Designing a minibinder against an NTF2 family protein

The target is a nuclear transport factor 2 (NTF2) family protein, or one domain of it, from a Betaproteobacteria bacterium. Its site is a largely hydrophobic stretch of helices and loops with charged edges.

Target sequence: MMDTAAFIAAAESLSHQDLDRLLEFYADDCEFTDPFQTVRGKTAIRQVYSEMFTHLHGPRFRDLRLMGAATPGSSEVVIGWTFEFAIRPGKPPQQLRGCSRLCLNTLGKIQDHTDYWDGSRLMQAFPVVGPVIAWLRRKIAHPSSR

Starting binder, a three-helix design of 73 residues: MSFMKQLLKPYMEFLLPIVRELRRRKEEEGDDDDEEELEEIKRVEEMLEFAIDNIGSMDLDDLFDEIDKRFHN

Co-folded model of the target and the binder:
Amino acid sequence: MMDTAAFIAAAESLSHQDLDRLLEFYADDCEFTDPFQTVRGKTAIRQVYSEMFTHLHGPRFRDLRLMGAATPGSSEVVIGWTFEFAIRPGKPPQQLRGCSRLCLNTLGKIQDHTDYWDGSRLMQAFPVVGPVIAWLRRKIAHPSSR
Amino acid sequence: MSFMKQLLKPYMEFLLPIVRELRRRKEEEGDDDDEEELEEIKRVEEMLEFAIDNIGSMDLDDLFDEIDKRFHN
Repeated sequence: MMDTAAFIAAAESLSHQDLDRLLEFYADDCEFTDPFQTVRGKTAIRQVYSEMFTHLHGPRFRDLRLMGAATPGSSEVVIGWTFEFAIRPGKPPQQLRGCSRLCLNTLGKIQDHTDYWDGSRLMQAFPVVGPVIAWLRRKIAHPSSR
Repeated sequence: MSFMKQLLKPYMEFLLPIVRELRRRKEEEGDDDDEEELEEIKRVEEMLEFAIDNIGSMDLDDLFDEIDKRFHN
């Protein structure tokens, strides 16, 4: 069984300079899925986290917690979190809530990691795209009022 | 092209035809007294076209600053 508290601590302290501490929880051939991609293997997962730090400002996971009362003996763990980030330097951080479903192998390593969060919420944080999405929502979803 | 640009460009290319169709439909209504809405649609369309055309060659912060200058009054 994975040490969930240790996993949460590693995720909360994750930095671009120390991705390996978190990656030790993963099987070498783990599959990772989020709203934008599916990748396989620790090297690919490292790249996903590295791109997060490269392209976002101040990315951080907060308020991580084990969600729900899992079925006893289950090899499945669900961790809820809040992800903080900024698209441009010096801007107030934005927040994105989500959860991670982690399926463990017989060695207690993460074999399948799936992130559930609203991909359009991330896109709405960007200049140009965010305002256009908000504008389109007003025009399409409620055409009777201007 | 950076990872951010790889996410943004296809998303903008997805949005552009939707905005173009809204403009077409608004123009077809004719005697619509909402000329300001048509101009708003046209500005959004032009903004998306500019962003798509330049995202491959411009730094993202520079692109966003230029768009603010050109399209947000």

All structures and binding outcomes here are computed predictions, with no experimental measurements behind them. Each design is compared with the baseline, the best design so far.

1. Y11->M replaces a helix 1 tyrosine that rests against target M123, V129 and I133. With it in the binder, predicted affinity holds, and the baseline stays. Methionine keeps M123 and V129 and trades I133 for F126, suggesting that the aromatic ring is dispensable.

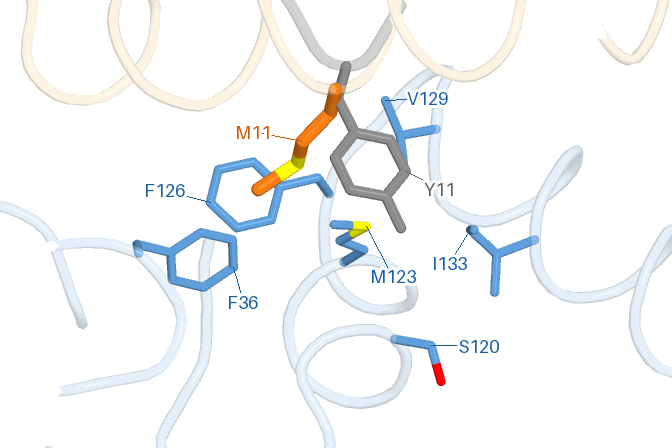
Y11->M near target M123, F126, V129 and I133, with the old side chain gray, the new one orange and target residues blue. Throughout, dashed lines are the polar contacts of just the one model drawn; some don't hold up in repeat predictions, and the text doesn't count them.

2. L22->M + F64->M changes a helix 1 contact with target W135 and a helix 3 contact with target R88, P127 and V128. Computed binding is essentially unaltered, and neither is kept. M22 additionally reaches L136 and K139, while M64 loses R88, so gain and loss may cancel.

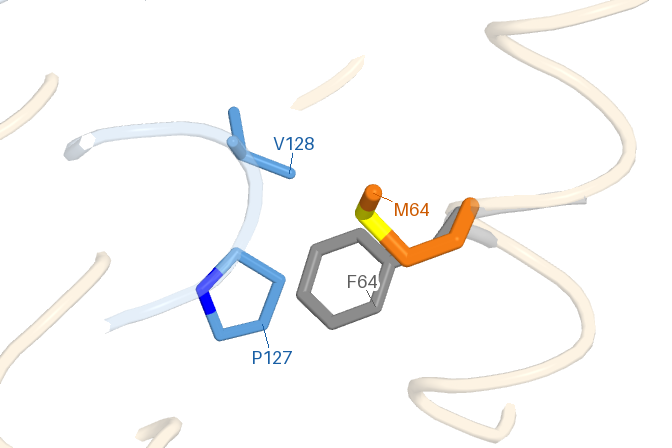
F64->M beside target P127 and V128, with the old binder laid onto the new pose.

3. E37->D + D61->L alters a helix 2 glutamate paired with target K139 and R146, and a helix 3 aspartate that makes a salt bridge and backbone hydrogen bond with target R88. Predicted binding barely changes, and the baseline stays. D37 retains only K139, and L61 simply leans on R88, so the lost polar contacts seem expendable in this setting.

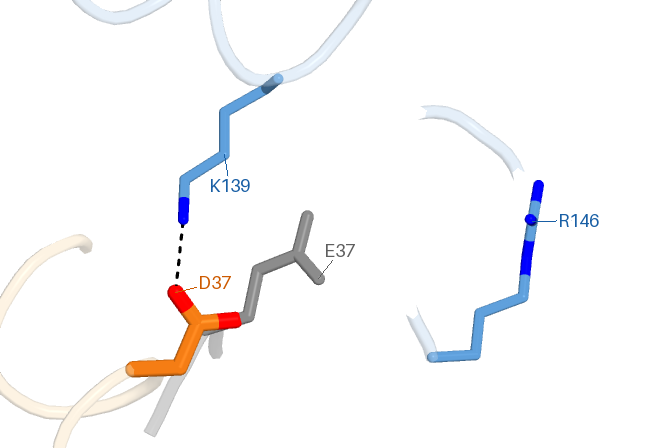
E37->D with target K139 and R146.

4. S2->F replaces a loop serine that only grazes target H55. This moves modelled binding neither way and is dropped. The phenylalanine finds no lasting partner, which probably explains why its bulk adds nothing.

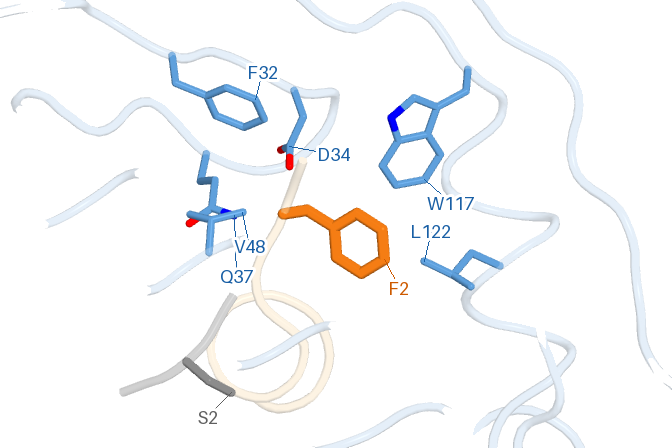
S2->F with target F32, D34, Q37 and W117, the old binder laid onto the new pose.

5. M4->I changes a helix 1 residue lying against target H55 and F126. For predicted binding it is inconsequential, and M4 stays. Isoleucine touches the same residues, so either hydrophobic shape appears to serve.

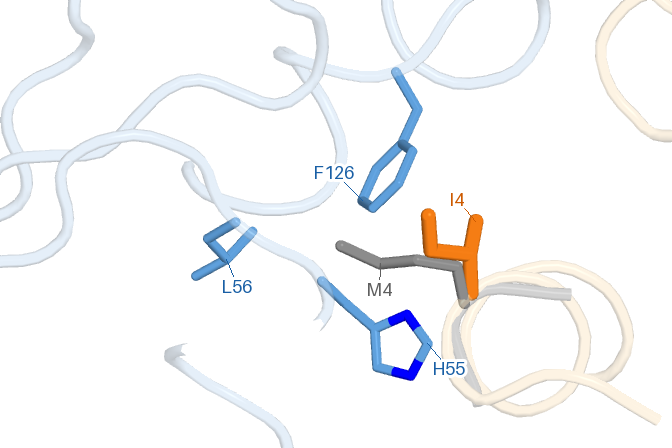
M4->I with target H55, L56 and F126.

6. L15->W replaces a helix 1 leucine in contact with target V132. With tryptophan there, predicted affinity falls, and L15 stays. No reliable bound arrangement emerges; the indole may be too large for the space between the helices.

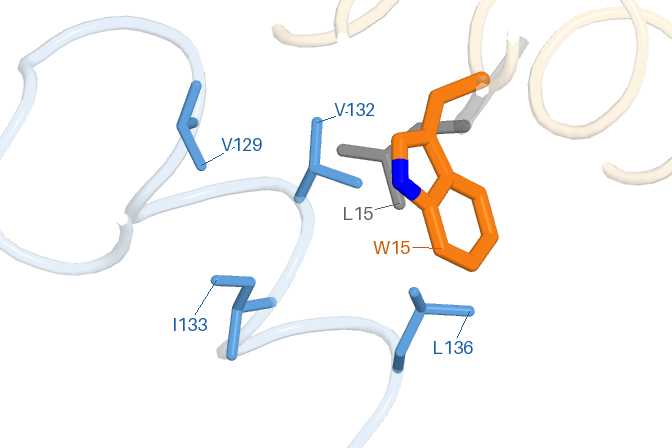
L15->W with target V129, V132, I133 and L136.

7. Y11->T returns to the tyrosine against target M123, V129 and I133. Computed binding is tighter, and this becomes the baseline. Threonine keeps M123 and V129, binder L15 gains I133, and binder D61 loses its salt bridge to R88. A compact side chain may let helix 1 settle better than tyrosine or methionine does.

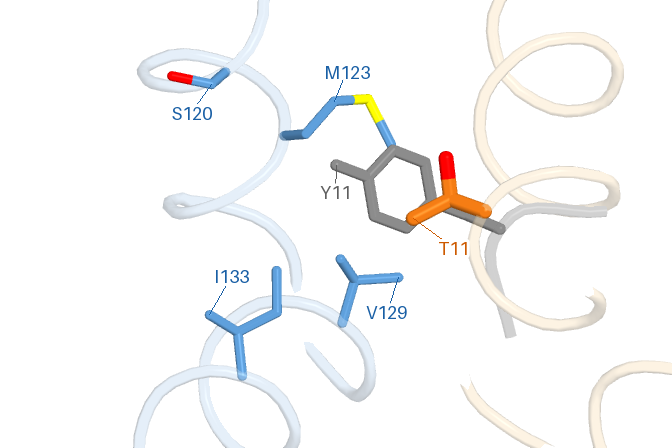
Y11->T with target M123, V129 and I133.

8. F3->L + L7->V trims two helix 1 residues, the first touching target F36 and Q37, the second target F36 and M123. The pair helps predicted binding and is carried forward. L3 keeps Q37, V7 keeps its predecessor's partners, and binder D61, again paired with R88, gains a hydrogen bond to target H57. Smaller side chains may fit better, but neither can be credited alone.

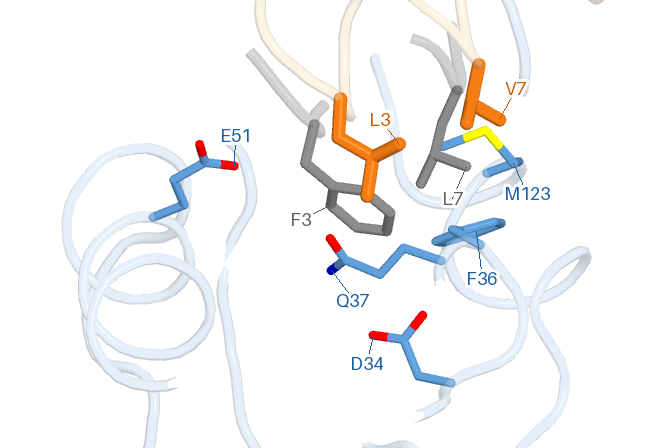
F3->L + L7->V with target F36, Q37, E51 and M123.

9. L15->A + D61->L removes the leucine against target V132 and I133 and the aspartate bonded to target H57 and R88. Predicted binding drops sharply, with no dependable pose, and both are discarded. Since design 3 tolerated L61, lost packing at position 15 is the likelier cause, although D61 has since acquired its bond to H57.

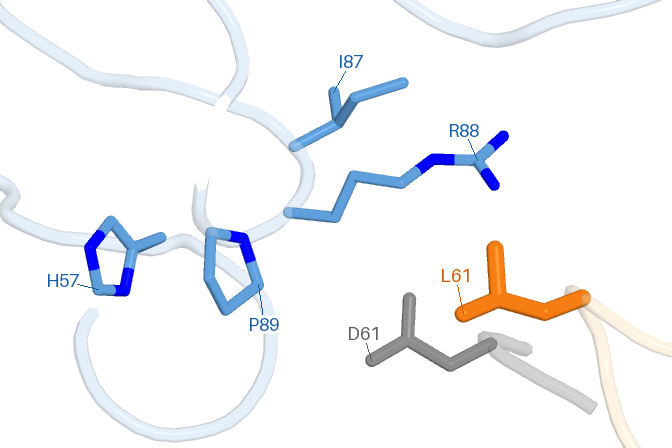
D61->L with target H57, I87, R88 and P89.

10. L3->E + D61->E changes the leucine beside target Q37 and lengthens the acid held by target H57 and R88. For predicted binding the pair is very harmful, and the baseline stays. The model cannot place the binder with confidence. E3 might be repelled by nearby target E51, or E61 might overshoot its partners.

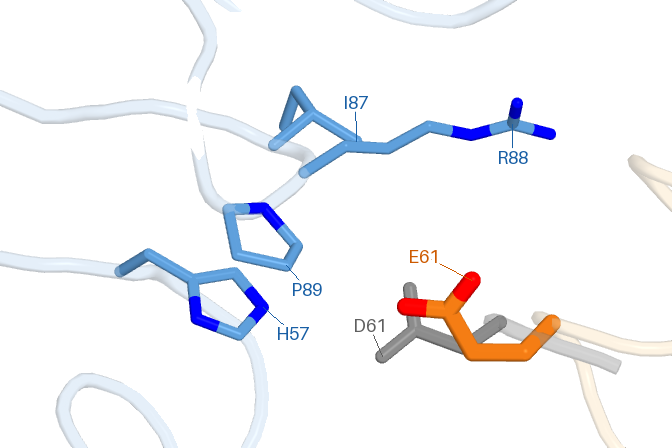
D61->E with target H57, I87, R88 and P89.

11. M12->Y + F64->I replaces a helix 1 methionine on target V129 and the ring against target R88, F126 and P127. With both in the binder, predicted affinity falls steeply, and neither is kept. No convincing complex forms. Tyrosine may crowd the interface, or branched isoleucine may fit poorly where flexible methionine was tolerated.

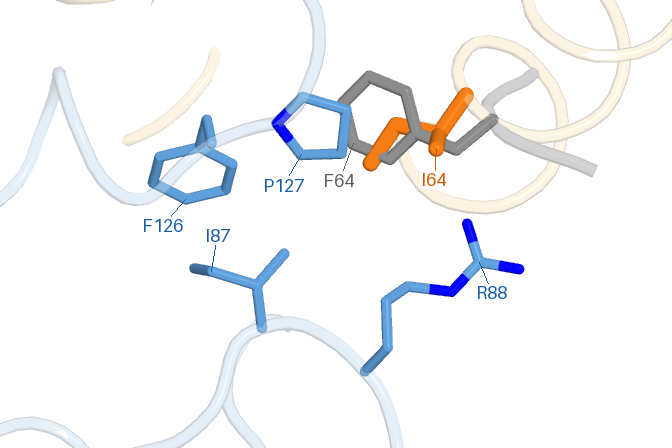
F64->I with target I87, R88, F126 and P127.

12. I67->V shortens a helix 3 residue touching target V128. Computed binding is about the same, so the baseline stays. Valine still reaches V128, suggesting that the extra carbon matters little. Binder D61 loses its bond to H57 without evident cost.

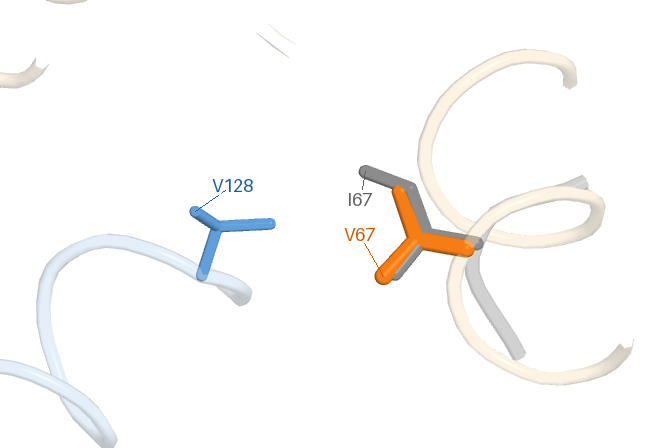
I67->V with target V128.

13. F64->W + I67->V combines that shortening beside target V128 with a larger ring against target R88, F126 and P127. The pair improves predicted binding and becomes the baseline. W64 keeps those partners and adds V128, which V67 also touches. Because I67->V alone was neutral, the gain probably comes from the broad indole covering the target's loops.

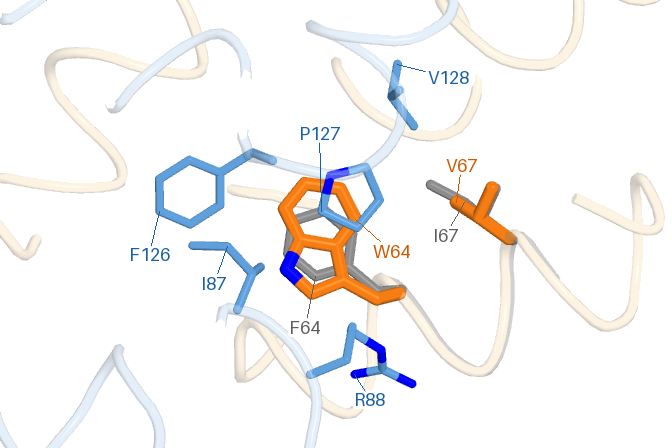
F64->W + I67->V with target R88, F126, P127 and V128.

14. L3->Q + P10->G + D59->P changes a leucine now touching target F36, Q37 and E51, plus a helix 1 proline and a loop aspartate that have no steady target partners. Together they push predicted binding strongly upward, and all are kept. Q3 adds a hydrogen bond to the F36 backbone, while binder S2 and K5 come against target E51 and H55, respectively. G10 and P59 remain out of contact but may reshape the binder's backbone; the individual contributions are unresolved.

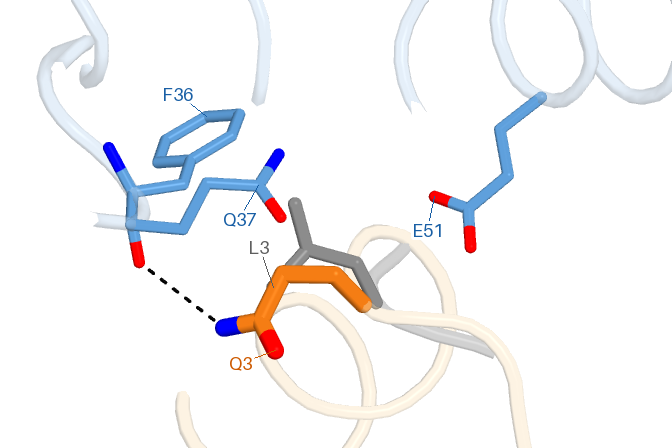
L3->Q with target F36, Q37 and E51.

15. L8->T + D61->T replaces a helix 1 leucine against target M123 and F126 and the aspartate bonded to target H57 and R88. For predicted binding this is severely damaging, and the baseline stays. No trustworthy pose remains. Threonine offers less hydrophobic surface at position 8 and no charge at 61, and either could matter.

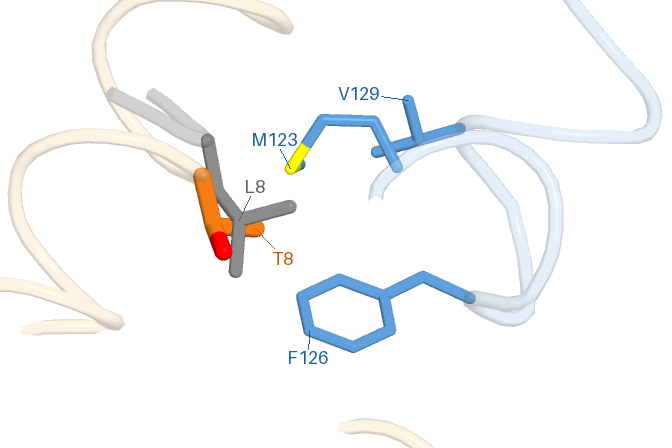
L8->T with target M123, F126 and V129.

16. W64->E replaces the indole spanning target R88, F126, P127 and V128. With glutamate there, predicted affinity falls a long way, and W64 stays. E64 forms a salt bridge with R88 and touches P127 but loses F126 and V128, while binder S2 loses target E51 and H55. A charge pair apparently cannot replace the hydrophobic cover.

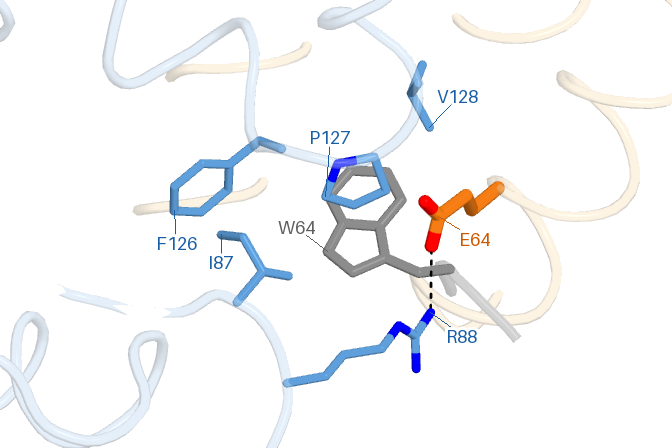
W64->E with target R88, F126, P127 and V128.

17. V19->L + D61->F enlarges a helix 1 valine on target W135 and replaces the aspartate bonded to target H57 and R88. Computed binding is weaker, and neither is kept. L19 adds L136, and F61 lies against H55, L56, H57, R88 and P89, but the aspartate's polar bonds vanish and binder V44 loses W135. The wider contact may not repay those losses.

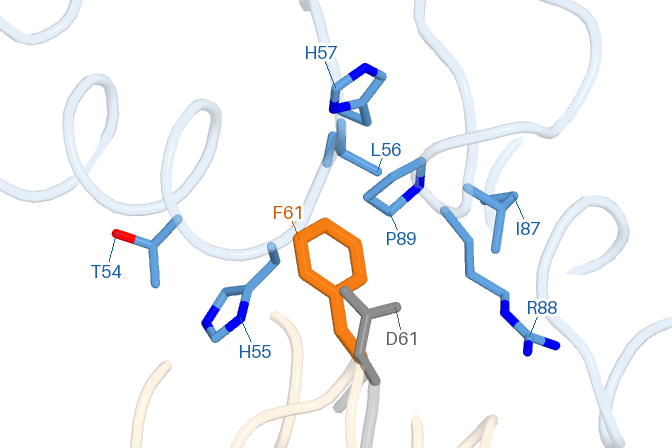
D61->F with target H55, L56, H57, R88 and P89.

The best overall is design 14, predicted to bind far better than the start, with a confidently modelled interface. It carries F3->Q + L7->V + P10->G + Y11->T + D59->P + F64->W + I67->V.

Final binder: MSQMKQVLKGTMEFLLPIVRELRRRKEEEGDDDDEEELEEIKRVEEMLEFAIDNIGSMPLDDLWDEVDKRFHN

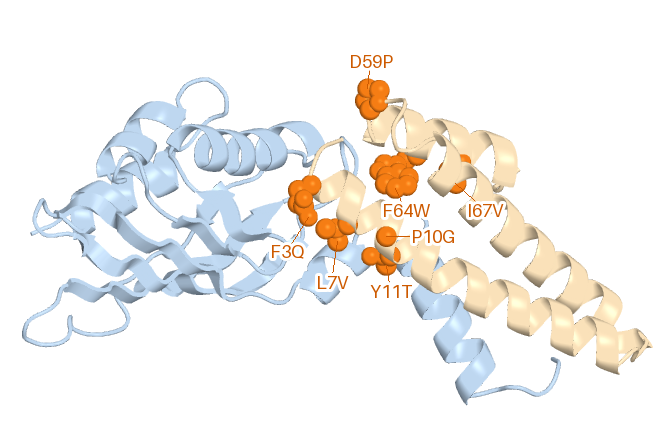
The final complex, with the target pale blue, the binder pale orange and side chains that differ from the start as orange spheres.

The predictions favor a hydrophobic center with moderately sized side chains. Binder M4, V7, L8, M12 and L15 follow the target surface from F36 and H55 through M123 to I133, with compact threonine preferred at 11. Binder V19, L22, I41 and V44 surround target W135. Position 64 does best with tryptophan, spread across target R88, F126, P127 and V128.

At the edges, the favored design uses polar partners: binder Q3 for the target F36 backbone, E37 and E40 for target K139, D61 for target H57 and R88, and D65 for R88. The predictions argue against tryptophan at 15 and glutamate at 64. Shrinking L15 or L8, enlarging M12 and replacing D61 also look risky, though these were tested only alongside other substitutions, and D61->L was tolerated in the starting binder.